The target is a LysR family transcriptional regulator from Alphaproteobacteria, possibly a single domain of it.

Target sequence: MKETAKFPDSIELRHLRYFIAAAEHGSFRKAGSSLGLSQSAISRCIADLEDRMGASLFHRHAWGVSQTFAGQRFLHRARRAIKTIDEGAHEVAAAGRSEQGRGQCPGWWCRRPRAEPSA

Starting nanobody (VHH), numbered sequentially along the chain: QVQLQESGGGLVQAGGSLRLSCTYSGQTFSILRVGWFRQAPGKERETVATIGSVLGLTQYADAVKGRFTISRDNAKDTVYLEMNSLKPEDTAVYYCASRTVGSRTNEFDNWGQGTQVTVSS

Predicted structure:
């Protein structure tokens, strides 16, 4: 049995997305709405993340949520991680556009399905 | 501290388009969400559209869905509101606002000066 609760090797990208969304909205309900999910789905995902991290990441208030000290520290890293992934994906898409030529490769030198325009 | 500056307002005929810009400066890494709000004379200020600073998740008021688009240019620290199919009821002062890390509420805590949009029939 690995030491899952103590290390981030069990943290999924879904945890980061929901955590950042909740932090950006200041509300689990609004984060859920923006992601097409219920408030309870957000809350359960955050609770699971907090269990894996061994720390509370949010203070809960009547008006919504704010970050604990641990939450602010993790938010800084999580936001950078997501931005890095987005930048990498953008670089791949840009390289694909340059190699394919916009407009349409007539087909004879485009030998693989190109990454999605979003890919 | 975050500072916000709106631009792009003006007079336009119904059915026309405008693009508002909101440039932010200062401790911009602290921005969690940026939004456009509007206030018509004698009415309460209302949310138009908001966008998350990292995930880019958007929210729109029902009255503007399909007509307005909020977007962000990370390189320029700028958020845009592209307004199409404008109606006279869209006439208002439009404000850019941000919500930052460490805010004690989920309300937007930094506001620009506003830019007037007037849609004539």
């Amino acid at each position: 049995m690995k030491e899952t609760a103590k290390f981030p090797d069990s943290i999924e990208l879904r945890h980061l997305r929901y955590f950042i969304a909740a932090a950006e909205h200041g509300s689990f309900r609004k984060a859920g709405s923006s992601l097409g999910l219920s408030q309870s789905a957000i809350s359960r995902c955050i609770a699971d993340l907090e269990d894996r991290m061994g720390a509370s990441l949010f203070h809960r208030h009547a008006w919504g949520v704010s970050q604990t000290f641990a939450g602010q520290r993790f938010l800084h890293r999580a936001r950078r991680a997501i931005k890095t992934i987005d930048e990498g994906a953008h670089e791949v898409a840009a390289a694909g556009r340059s190699e394919q030529g916009r407009g349409q490769c007539p087909g004879w030198w485009c030998r693989r399905p190109r990454a999605e325009p979003s890919a | 501290q975050v500072q916000l500056q709106e631009s792009g307002g003006g007079l336009v005929q119904a059915g026309g388009s405008l693009r508002l810009s909101c440039t932010y400066s200062g401790q911009t890494f602290s921005i969690l969400r940026v939004g456009w709000f509007r206030q018509a004379p004698g009415k309460e200020r209302e949310t138009v559209a908001t966008i998350g600073s990292v995930l880019g998740l958007t929210q729109y008021a029902d009255a503007v869905k399909g007509r307005f688009t909020i977007s962000r240019d990370n390189a320029k620290d700028t958020v845009y509101l592209e307004m199409n199919s404008l109606k006279p009821e869209d006439t208002a002062v439009y404000y850019c606002a941000s919500r930052t890390v460490g805010s004690r509420t989920n309300e937007f805590d930094n506001w620009g000066q506003g830019t007037q949009v007037t849609v004539s029939s």

All structures and effects on binding described here are computed estimates, and none has been measured.

The first trial makes Arg104→Ser in the nanobody's CDR3, where the arginine only grazes target Trp63. Once this substitution is made, the predicted interaction is about as strong as in the starting design, which remains the baseline. Serine also grazes Trp63, and nanobody Arg33 loses a hydrogen bond to target His25. Neither that bond nor the long, charged side chain at 104 appears to contribute much.

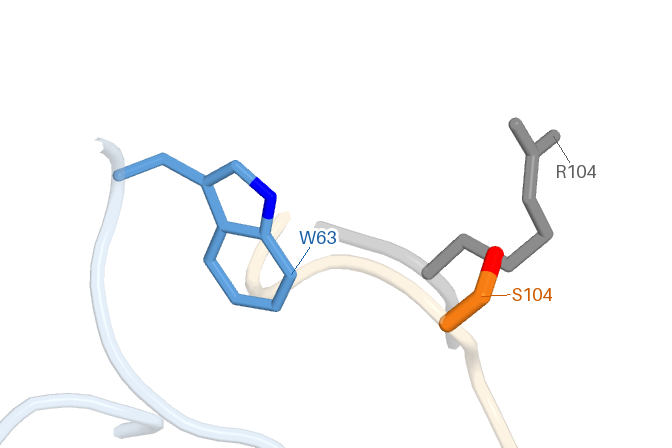
Arg104→Ser beside target Trp63, with the old side chain in gray, the new one in orange and target residues in blue. Here and below, any dashes link polar atoms that lie close in one sampled model; a bond that most other predictions lack is treated as absent in the text.

The next trial combines Ser53→Arg, Val54→Thr and Leu57→Tyr in CDR2. Ser53 hydrogen-bonds to target Arg79, and Leu57 rests against target Ser34 and Leu35. Val54 lies against target Arg79, Ile82 and Lys83, with its backbone bonded to Glu24. The variant is predicted to bind more strongly and becomes the baseline.

Thr54 keeps the backbone bond, contacts target Ile20 and Arg79, and adds hydrogen bonds to Glu24 and Arg79. The backbones of nanobody Arg53 and Leu55 now also bond to Glu24, while Tyr57 keeps the leucine's partners. Nanobody Leu32 shifts from target Glu24 to Ala23, and the Arg33 bond to target His25 and the Asn106 contact with target Gly26 disappear. Threonine is about the size of valine but carries a hydroxyl, which plausibly suits a site with charged neighbors, although no single substitution can be credited.

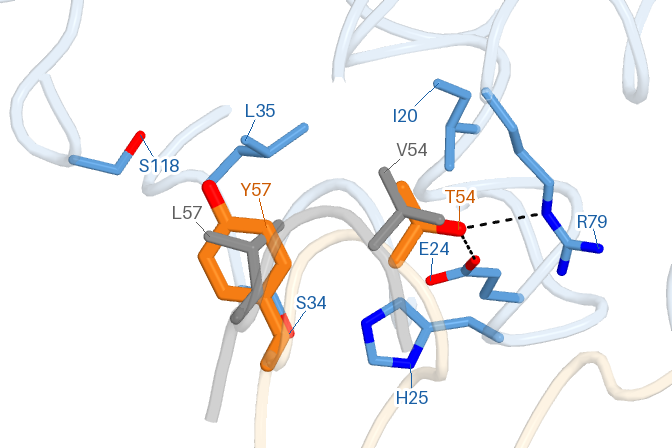
Val54→Thr and Leu57→Tyr among target residues including Ile20, Glu24, Ser34, Leu35 and Arg79.

Here Ile31→Gln, Arg99→Tyr and Asn106→Leu are examined. The backbone of Ile31, in CDR1, bonds to target Arg79. In CDR3, Arg99 bonds to the target backbone at Ala23 and Glu24, and Asn106 lies against target Trp63. Predicted binding is greatly diminished, and the variant cannot be placed reliably on the target. Tyrosine may be unable to reproduce arginine's bonds to backbone carbonyls, but either of the other changes could be responsible.

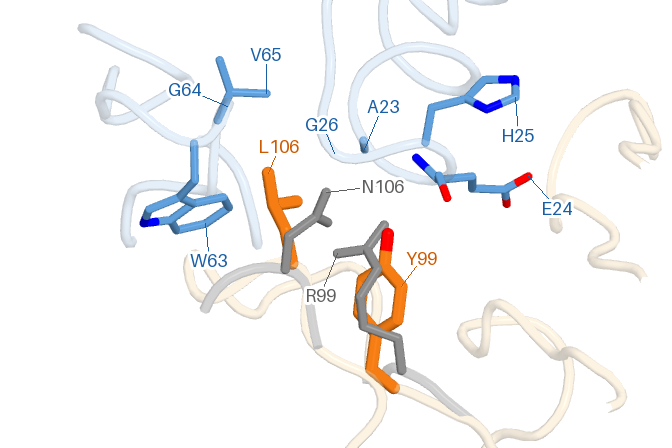
Arg99→Tyr and Asn106→Leu near target Ala23, Glu24 and Trp63, overlaid on the baseline pose.

Leu32→Trp, Leu55→Tyr and Val101→Ser alter all three CDRs. Leu32 touches target Ala23, Val101 touches target Gln72, and Leu55 sits against Arg17, Ile20 and Ala21 on a target helix. Once these substitutions are made, the modelled interaction is severely undermined, with no dependable binding geometry. The aromatic rings may crowd sites that fit leucine, and serine offers less nonpolar surface than valine, but these effects cannot be separated.

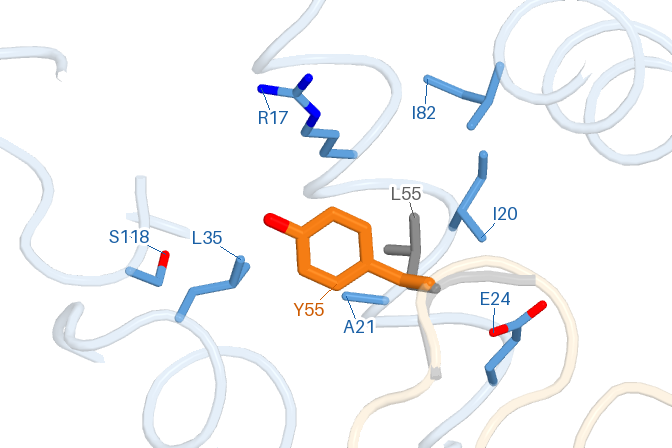
Leu55→Tyr near target Arg17, Ile20 and Ala21, superimposed on the baseline pose.

Binding is next assessed for Arg33→Gly, at a CDR1 position that only brushes target Glu24 and His25. The variant is predicted to bind less strongly than the baseline. Gly33 remains marginally in touch with Glu24, and neighboring Leu32 loses its contact with target Ala23. Glycine's flexibility may loosen the loop, or the arginine's charge may be useful near Glu24.

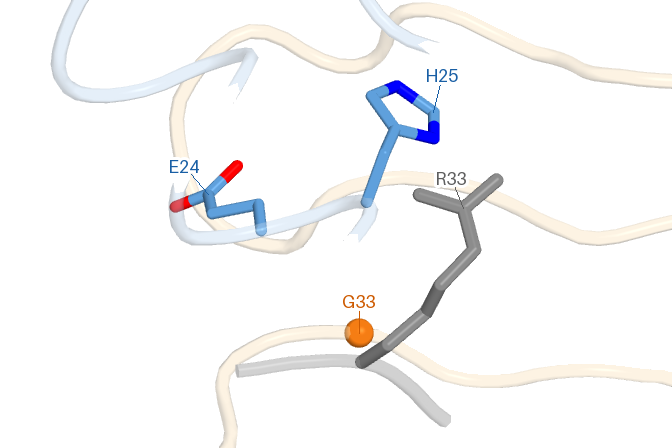
Arg33→Gly beside target Glu24 and His25.

This trial examines Phe29→Val, Gly52→Asn and Thr54→Ala. The Phe29 backbone bonds to target Arg79, Gly52 skims target Glu24, and Thr54 hydrogen-bonds to both. Predicted binding falls sharply, and no reliable complex emerges. Alanine lacks the threonine hydroxyl, and asparagine adds bulk where glycine had no side chain. Either could disturb the bonds around Glu24, and a role for Val29 is not excluded.

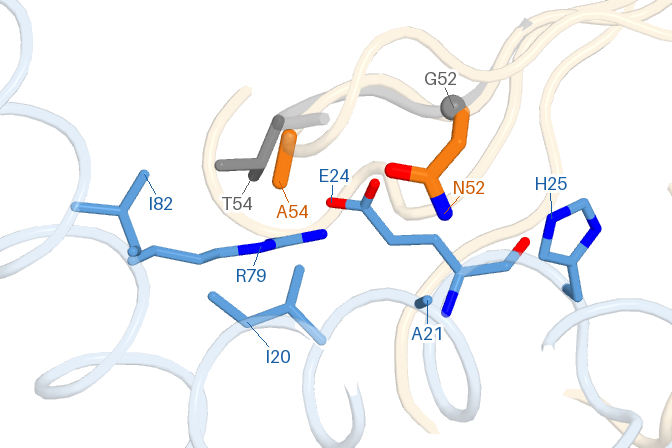
Thr54→Ala and Gly52→Asn near target Ile20, Glu24 and Arg79, shown on the baseline pose.

Leu32→Ile, Arg33→Leu, Tyr57→Ile and Gly102→Tyr come together. Leu32 contacts target Ala23, and Tyr57 contacts target Ser34 and Leu35, whereas Arg33 lies at the fringe of target Glu24 and His25, and Gly102 at the fringe of target Gln72. With these substitutions, the predicted interaction is weakened.

Ile32 moves to target Glu24 and Arg79, Ile57 adds target His25, and Leu33 and Tyr102 stay peripheral. Nanobody Gln59 and Asn106 gain hydrogen bonds to target Ser34 and the Gly26 backbone, respectively, but the Leu55 backbone loses its bond to Glu24. New contacts at the edges may not compensate for a disturbed center.

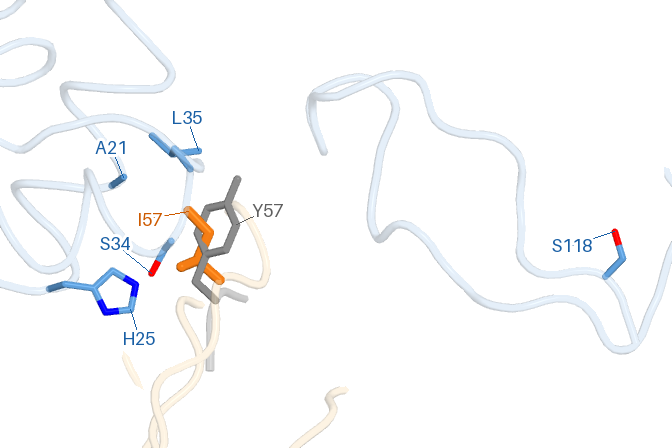
Tyr57→Ile among target Ala21, His25, Ser34 and Leu35.

The Leu55→Phe variant replaces the leucine that lies against target Arg17, Ile20 and Ala21 and bonds to Glu24 through its backbone. It is expected to bind less strongly than the baseline. Phe55 keeps Arg17 and Ile20 and reaches target Ile82, but loses both Ala21 and the Glu24 bond. Nanobody Thr54 no longer rests against Arg79, and Leu32 slips from Ala23 to Glu24. The rigid ring probably cannot settle where leucine does, and so displaces its neighbors.

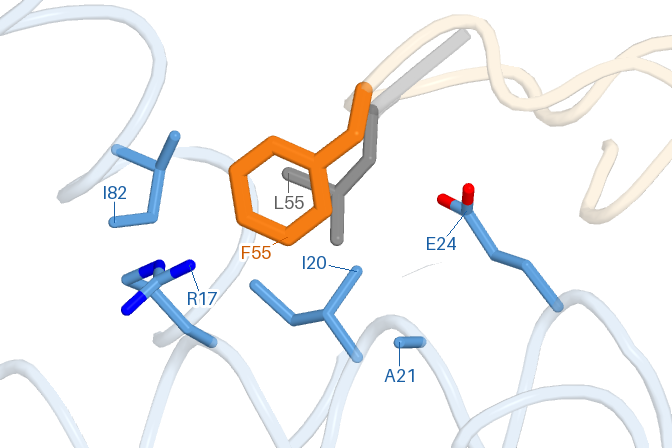
Leu55→Phe among target Arg17, Ile20, Ala21, Glu24 and Ile82.

Here Arg33→Gln, Tyr57→Asn and Ser103→Ile are examined. Tyr57 lies against target Ser34 and Leu35, while Arg33 has slight contact with target Glu24 and His25, and Ser103 with target Ser66. Computed binding is much diminished, leaving the nanobody's position uncertain. Small, polar asparagine is probably a poor partner for Leu35, although the other substitutions may share the blame.

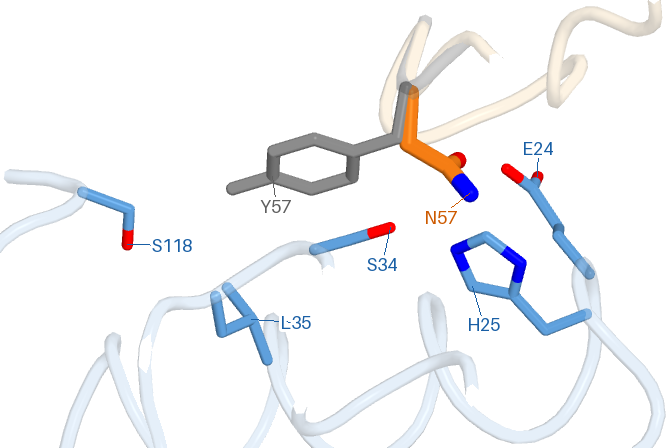
Tyr57→Asn near target Ser34 and Leu35, overlaid on the baseline pose.

Thr54→Trp replaces the residue that touches target Ile20 and hydrogen-bonds to target Glu24 and Arg79. Once it is made, the predicted interaction is undermined. Trp54 keeps the backbone bond to Glu24 and leans against Glu24 and Arg79, but the side-chain hydrogen bonds and the Ile20 contact are gone. Nanobody Tyr57 gains a bond to target Arg17. A large surface seems a poor exchange for a small, well-placed hydroxyl.

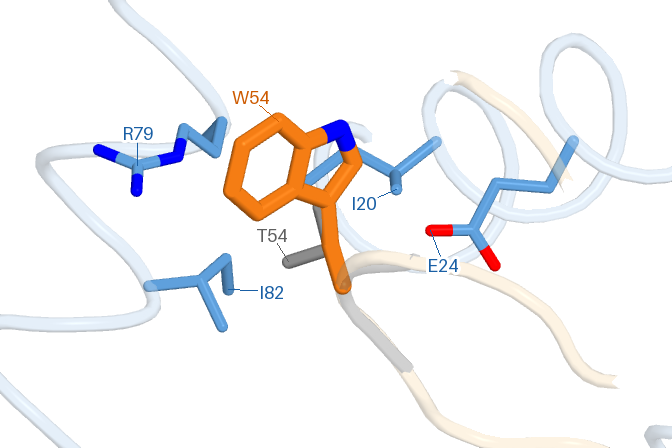
Thr54→Trp among target Ile20, Glu24, Arg79 and Ile82.

Binding is then assessed for Thr54→Asn with Arg99→Asn and Arg104→Val. Thr54 links target Glu24 and Arg79, Arg99 bonds to the target backbone at Ala23 and Glu24, and Arg104 grazes target Trp63. The variant is predicted to bind far less strongly and has no well-defined placement. Asparagine can form hydrogen bonds, but it differs from threonine in shape and falls short of arginine in reach. Those mismatches are plausible causes, though neither is isolated.

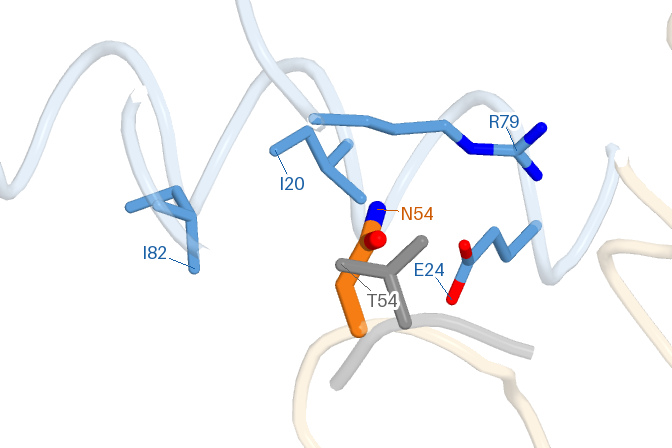
Thr54→Asn near target Ile20, Glu24 and Arg79, superimposed on the baseline pose.

Leu32→Pro is examined next, at the CDR1 contact with target Ala23. It greatly reduces predicted binding, and no trustworthy arrangement is found. Proline removes the leucine's reach and constrains the backbone, which may distort the stretch where nanobody Phe29 and Ile31 bond to target Arg79.

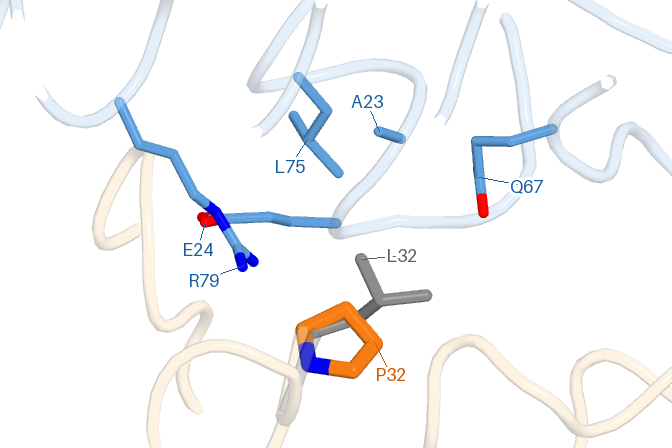
Leu32→Pro near target Ala23, Leu75 and Arg79, shown on the baseline pose.

Phe29→Leu, Leu32→Val and Val101→Ile exchange one hydrophobic residue for another at each site. The Phe29 backbone bonds to target Arg79, Leu32 touches target Ala23, and Val101 touches target Gln72. Once they are made, the modelled interaction is badly undermined and the binding geometry becomes uncertain. Valine may be too short at 32, or isoleucine too large at 101. Keeping the same chemical class does not guarantee a fit.

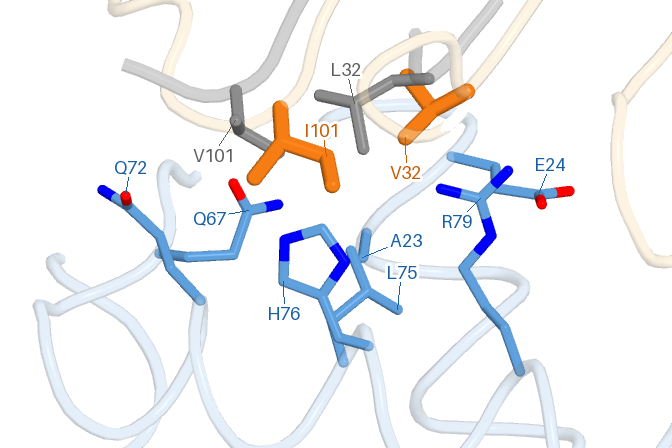
Val101→Ile and Leu32→Val with target residues including Ala23, Gln72 and Leu75.

The Leu32→Lys variant changes only the side chain that meets target Ala23. Its predicted binding is far weaker than the baseline's, again without a reliable placement. Although target Glu24 is nearby, a positive charge brings no evident benefit. The site probably depends on leucine's particular nonpolar shape.

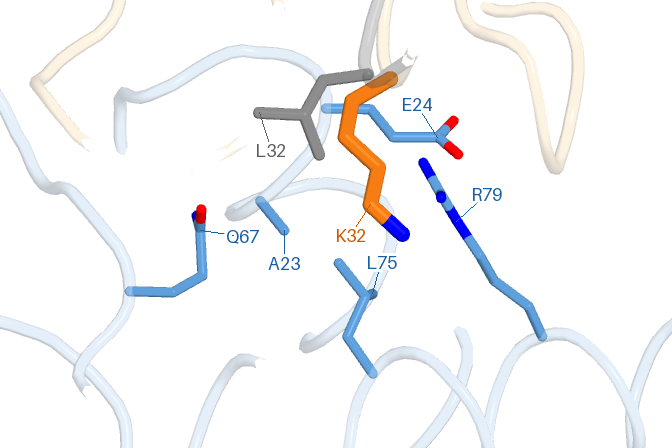
Leu32→Lys near target Ala23, Glu24 and Arg79, overlaid on the baseline pose.

Here Thr28→Ile is examined, at a CDR1 position with no persistent target contact. Predicted binding is enhanced, and the variant becomes the baseline. Ile28 makes no persistent contact either, so the contacts do not explain the gain. An indirect effect on the loop's conformation is possible.

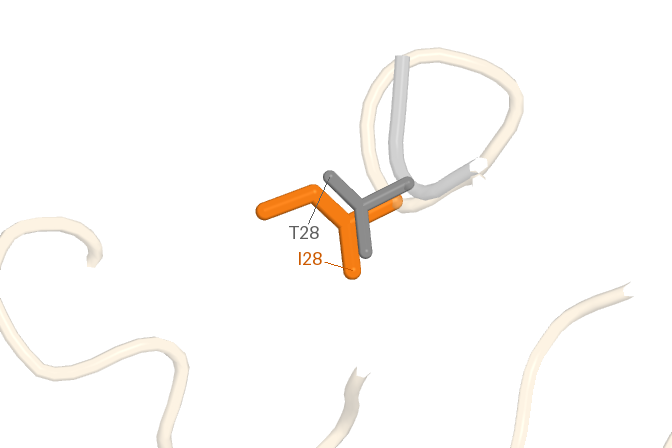
Thr28→Ile, with no target residue close enough to be drawn.

The next trial makes Leu32→Tyr, Arg99→Ser and Thr105→Pro. Leu32 contacts target Ala23. In this baseline Arg99 only brushes target Ala23, His25 and Gly26, and Thr105 brushes target Trp63. Once the substitutions are made, the predicted interaction is severely weakened, and the complex is poorly defined. This fits a preference for leucine at 32, but shortening residue 99 or stiffening CDR3 with proline could also account for it.

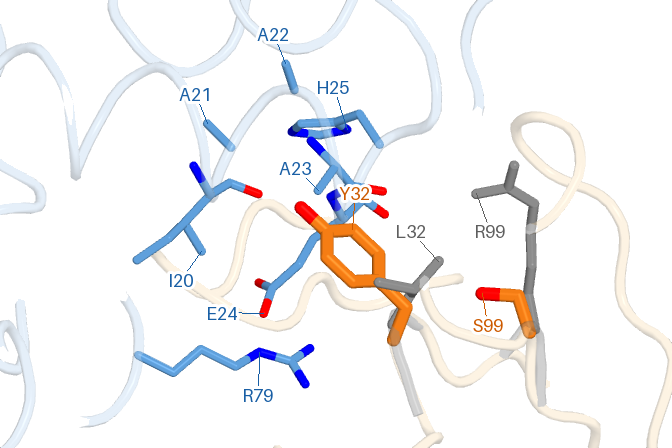
Leu32→Tyr and Arg99→Ser near target Ala23, Glu24 and His25, superimposed on the baseline pose.

Binding is assessed for Phe29→Ser, where the phenylalanine bonds to target Arg79 through its backbone. The variant is predicted to bind about as strongly as the baseline, which is retained. Ser29 makes the same bond, and nanobody Gln59 gains contact with target His25. A backbone bond needs no particular side chain, which likely explains why the ring is dispensable.

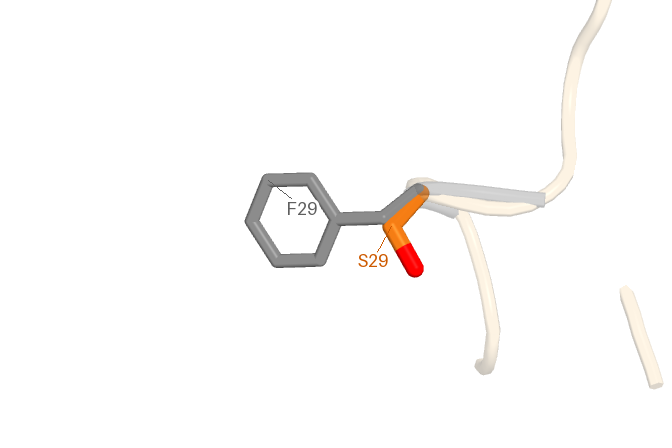
Phe29→Ser, with no target residue near enough to appear.

Here Gly102→Tyr is examined alone, at a CDR3 position that skims target Gln72. Predicted binding is greatly diminished, and the nanobody cannot be positioned reliably. The loop may favor glycine's small size or backbone freedom. However, the earlier combination containing Tyr102 was predicted to suffer less and kept a defined placement, so the penalty seems to depend on context.

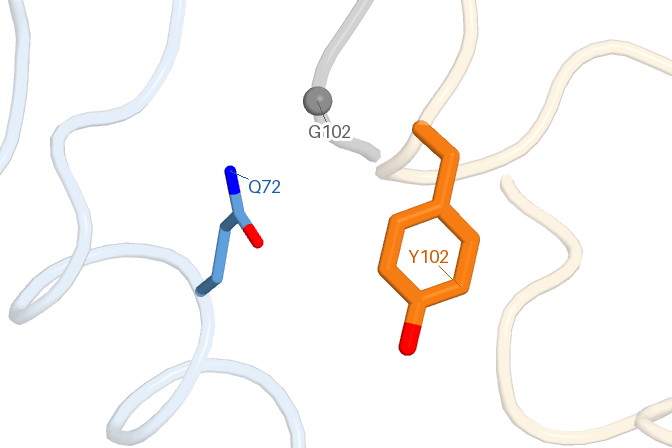
Gly102→Tyr beside target Gln72.

Tyr57→Phe is combined with Ser103→Asn, Arg104→Ser and Asn106→Gly. Tyr57 rests against target Ser34 and Leu35, Ser103 grazes target Ser66, Arg104 grazes target Trp63, and Asn106 lies against that tryptophan. Once these substitutions are made, the predicted interaction is strengthened, and the variant becomes the baseline.

Phe57 keeps the tyrosine's partners and adds target Ala21. The Ser104 backbone bonds to Trp63, while Asn103 and Gly106 make only glancing contacts. Removing the hydroxyl may let the ring sit closer to nonpolar Ala21, and smaller side chains may help CDR3 approach Trp63. Arg104→Ser alone made little difference in the starting design, and the gain cannot be assigned to any one change.

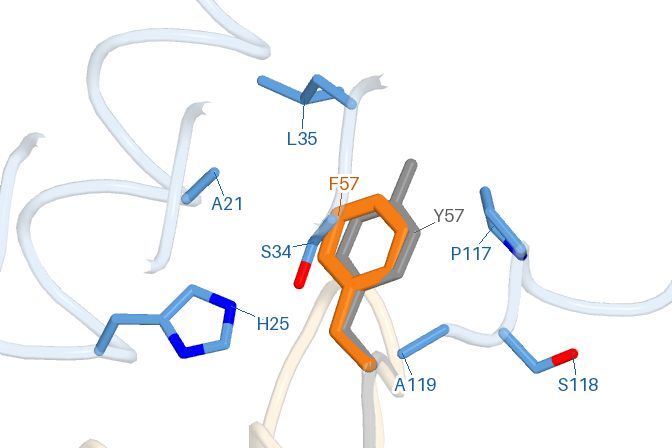
Tyr57→Phe among target residues including Ala21, His25, Ser34 and Leu35.

This baseline is the best design overall, with a confidently modelled interface and much stronger predicted binding than the start. It carries Thr28→Ile, Ser53→Arg, Val54→Thr, Leu57→Phe, Ser103→Asn, Arg104→Ser and Asn106→Gly.

Final sequence: QVQLQESGGGLVQAGGSLRLSCTYSGQIFSILRVGWFRQAPGKERETVATIGRTLGFTQYADAVKGRFTISRDNAKDTVYLEMNSLKPEDTAVYYCASRTVGNSTGEFDNWGQGTQVTVSS

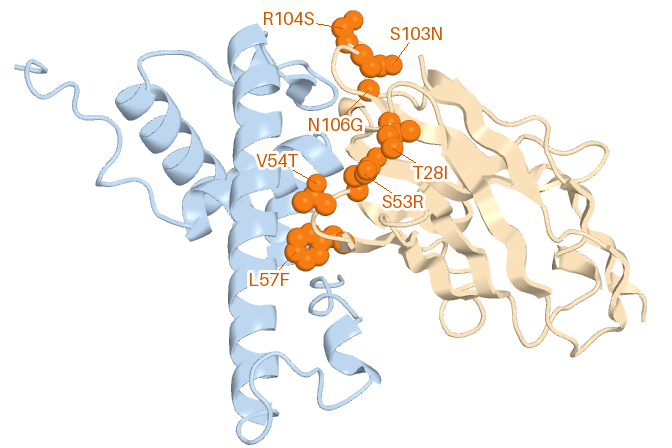
The whole final complex, with the target in pale blue, the nanobody in pale orange and side chains that differ from the start as orange spheres.

The predictions favor a binder organized around target Glu24 and Arg79. Backbone groups at nanobody positions 53 to 55 bond to Glu24, those at 29 and 31 bond to Arg79, and a small hydroxyl-bearing threonine at 54 links the two target residues. Around this polar center, the favored side chains are hydrophobic and closely fitted: leucine at 32 against target Ala23, leucine at 55 against target Arg17, Ile20 and Ala21, and phenylalanine at 57 against target Ala21, Ser34 and Leu35. In CDR3, Arg99 reaches the target's Glu24 backbone, Val101 meets target Gln72, and the Ser104 backbone bonds to target Trp63, although the preferences at 57, 99 and 101 rest on combined substitutions.

The predictions also favor isoleucine at 28 and keeping Arg33 and Gly102, despite their scant contact with the target, while positions 29 and 104 tolerate serine. They argue against tryptophan at 54, phenylalanine at 55, proline or lysine at 32, glycine at 33 and tyrosine at 102, and more generally against gaining peripheral contacts at the expense of the hydrogen bonds to Glu24 and Arg79.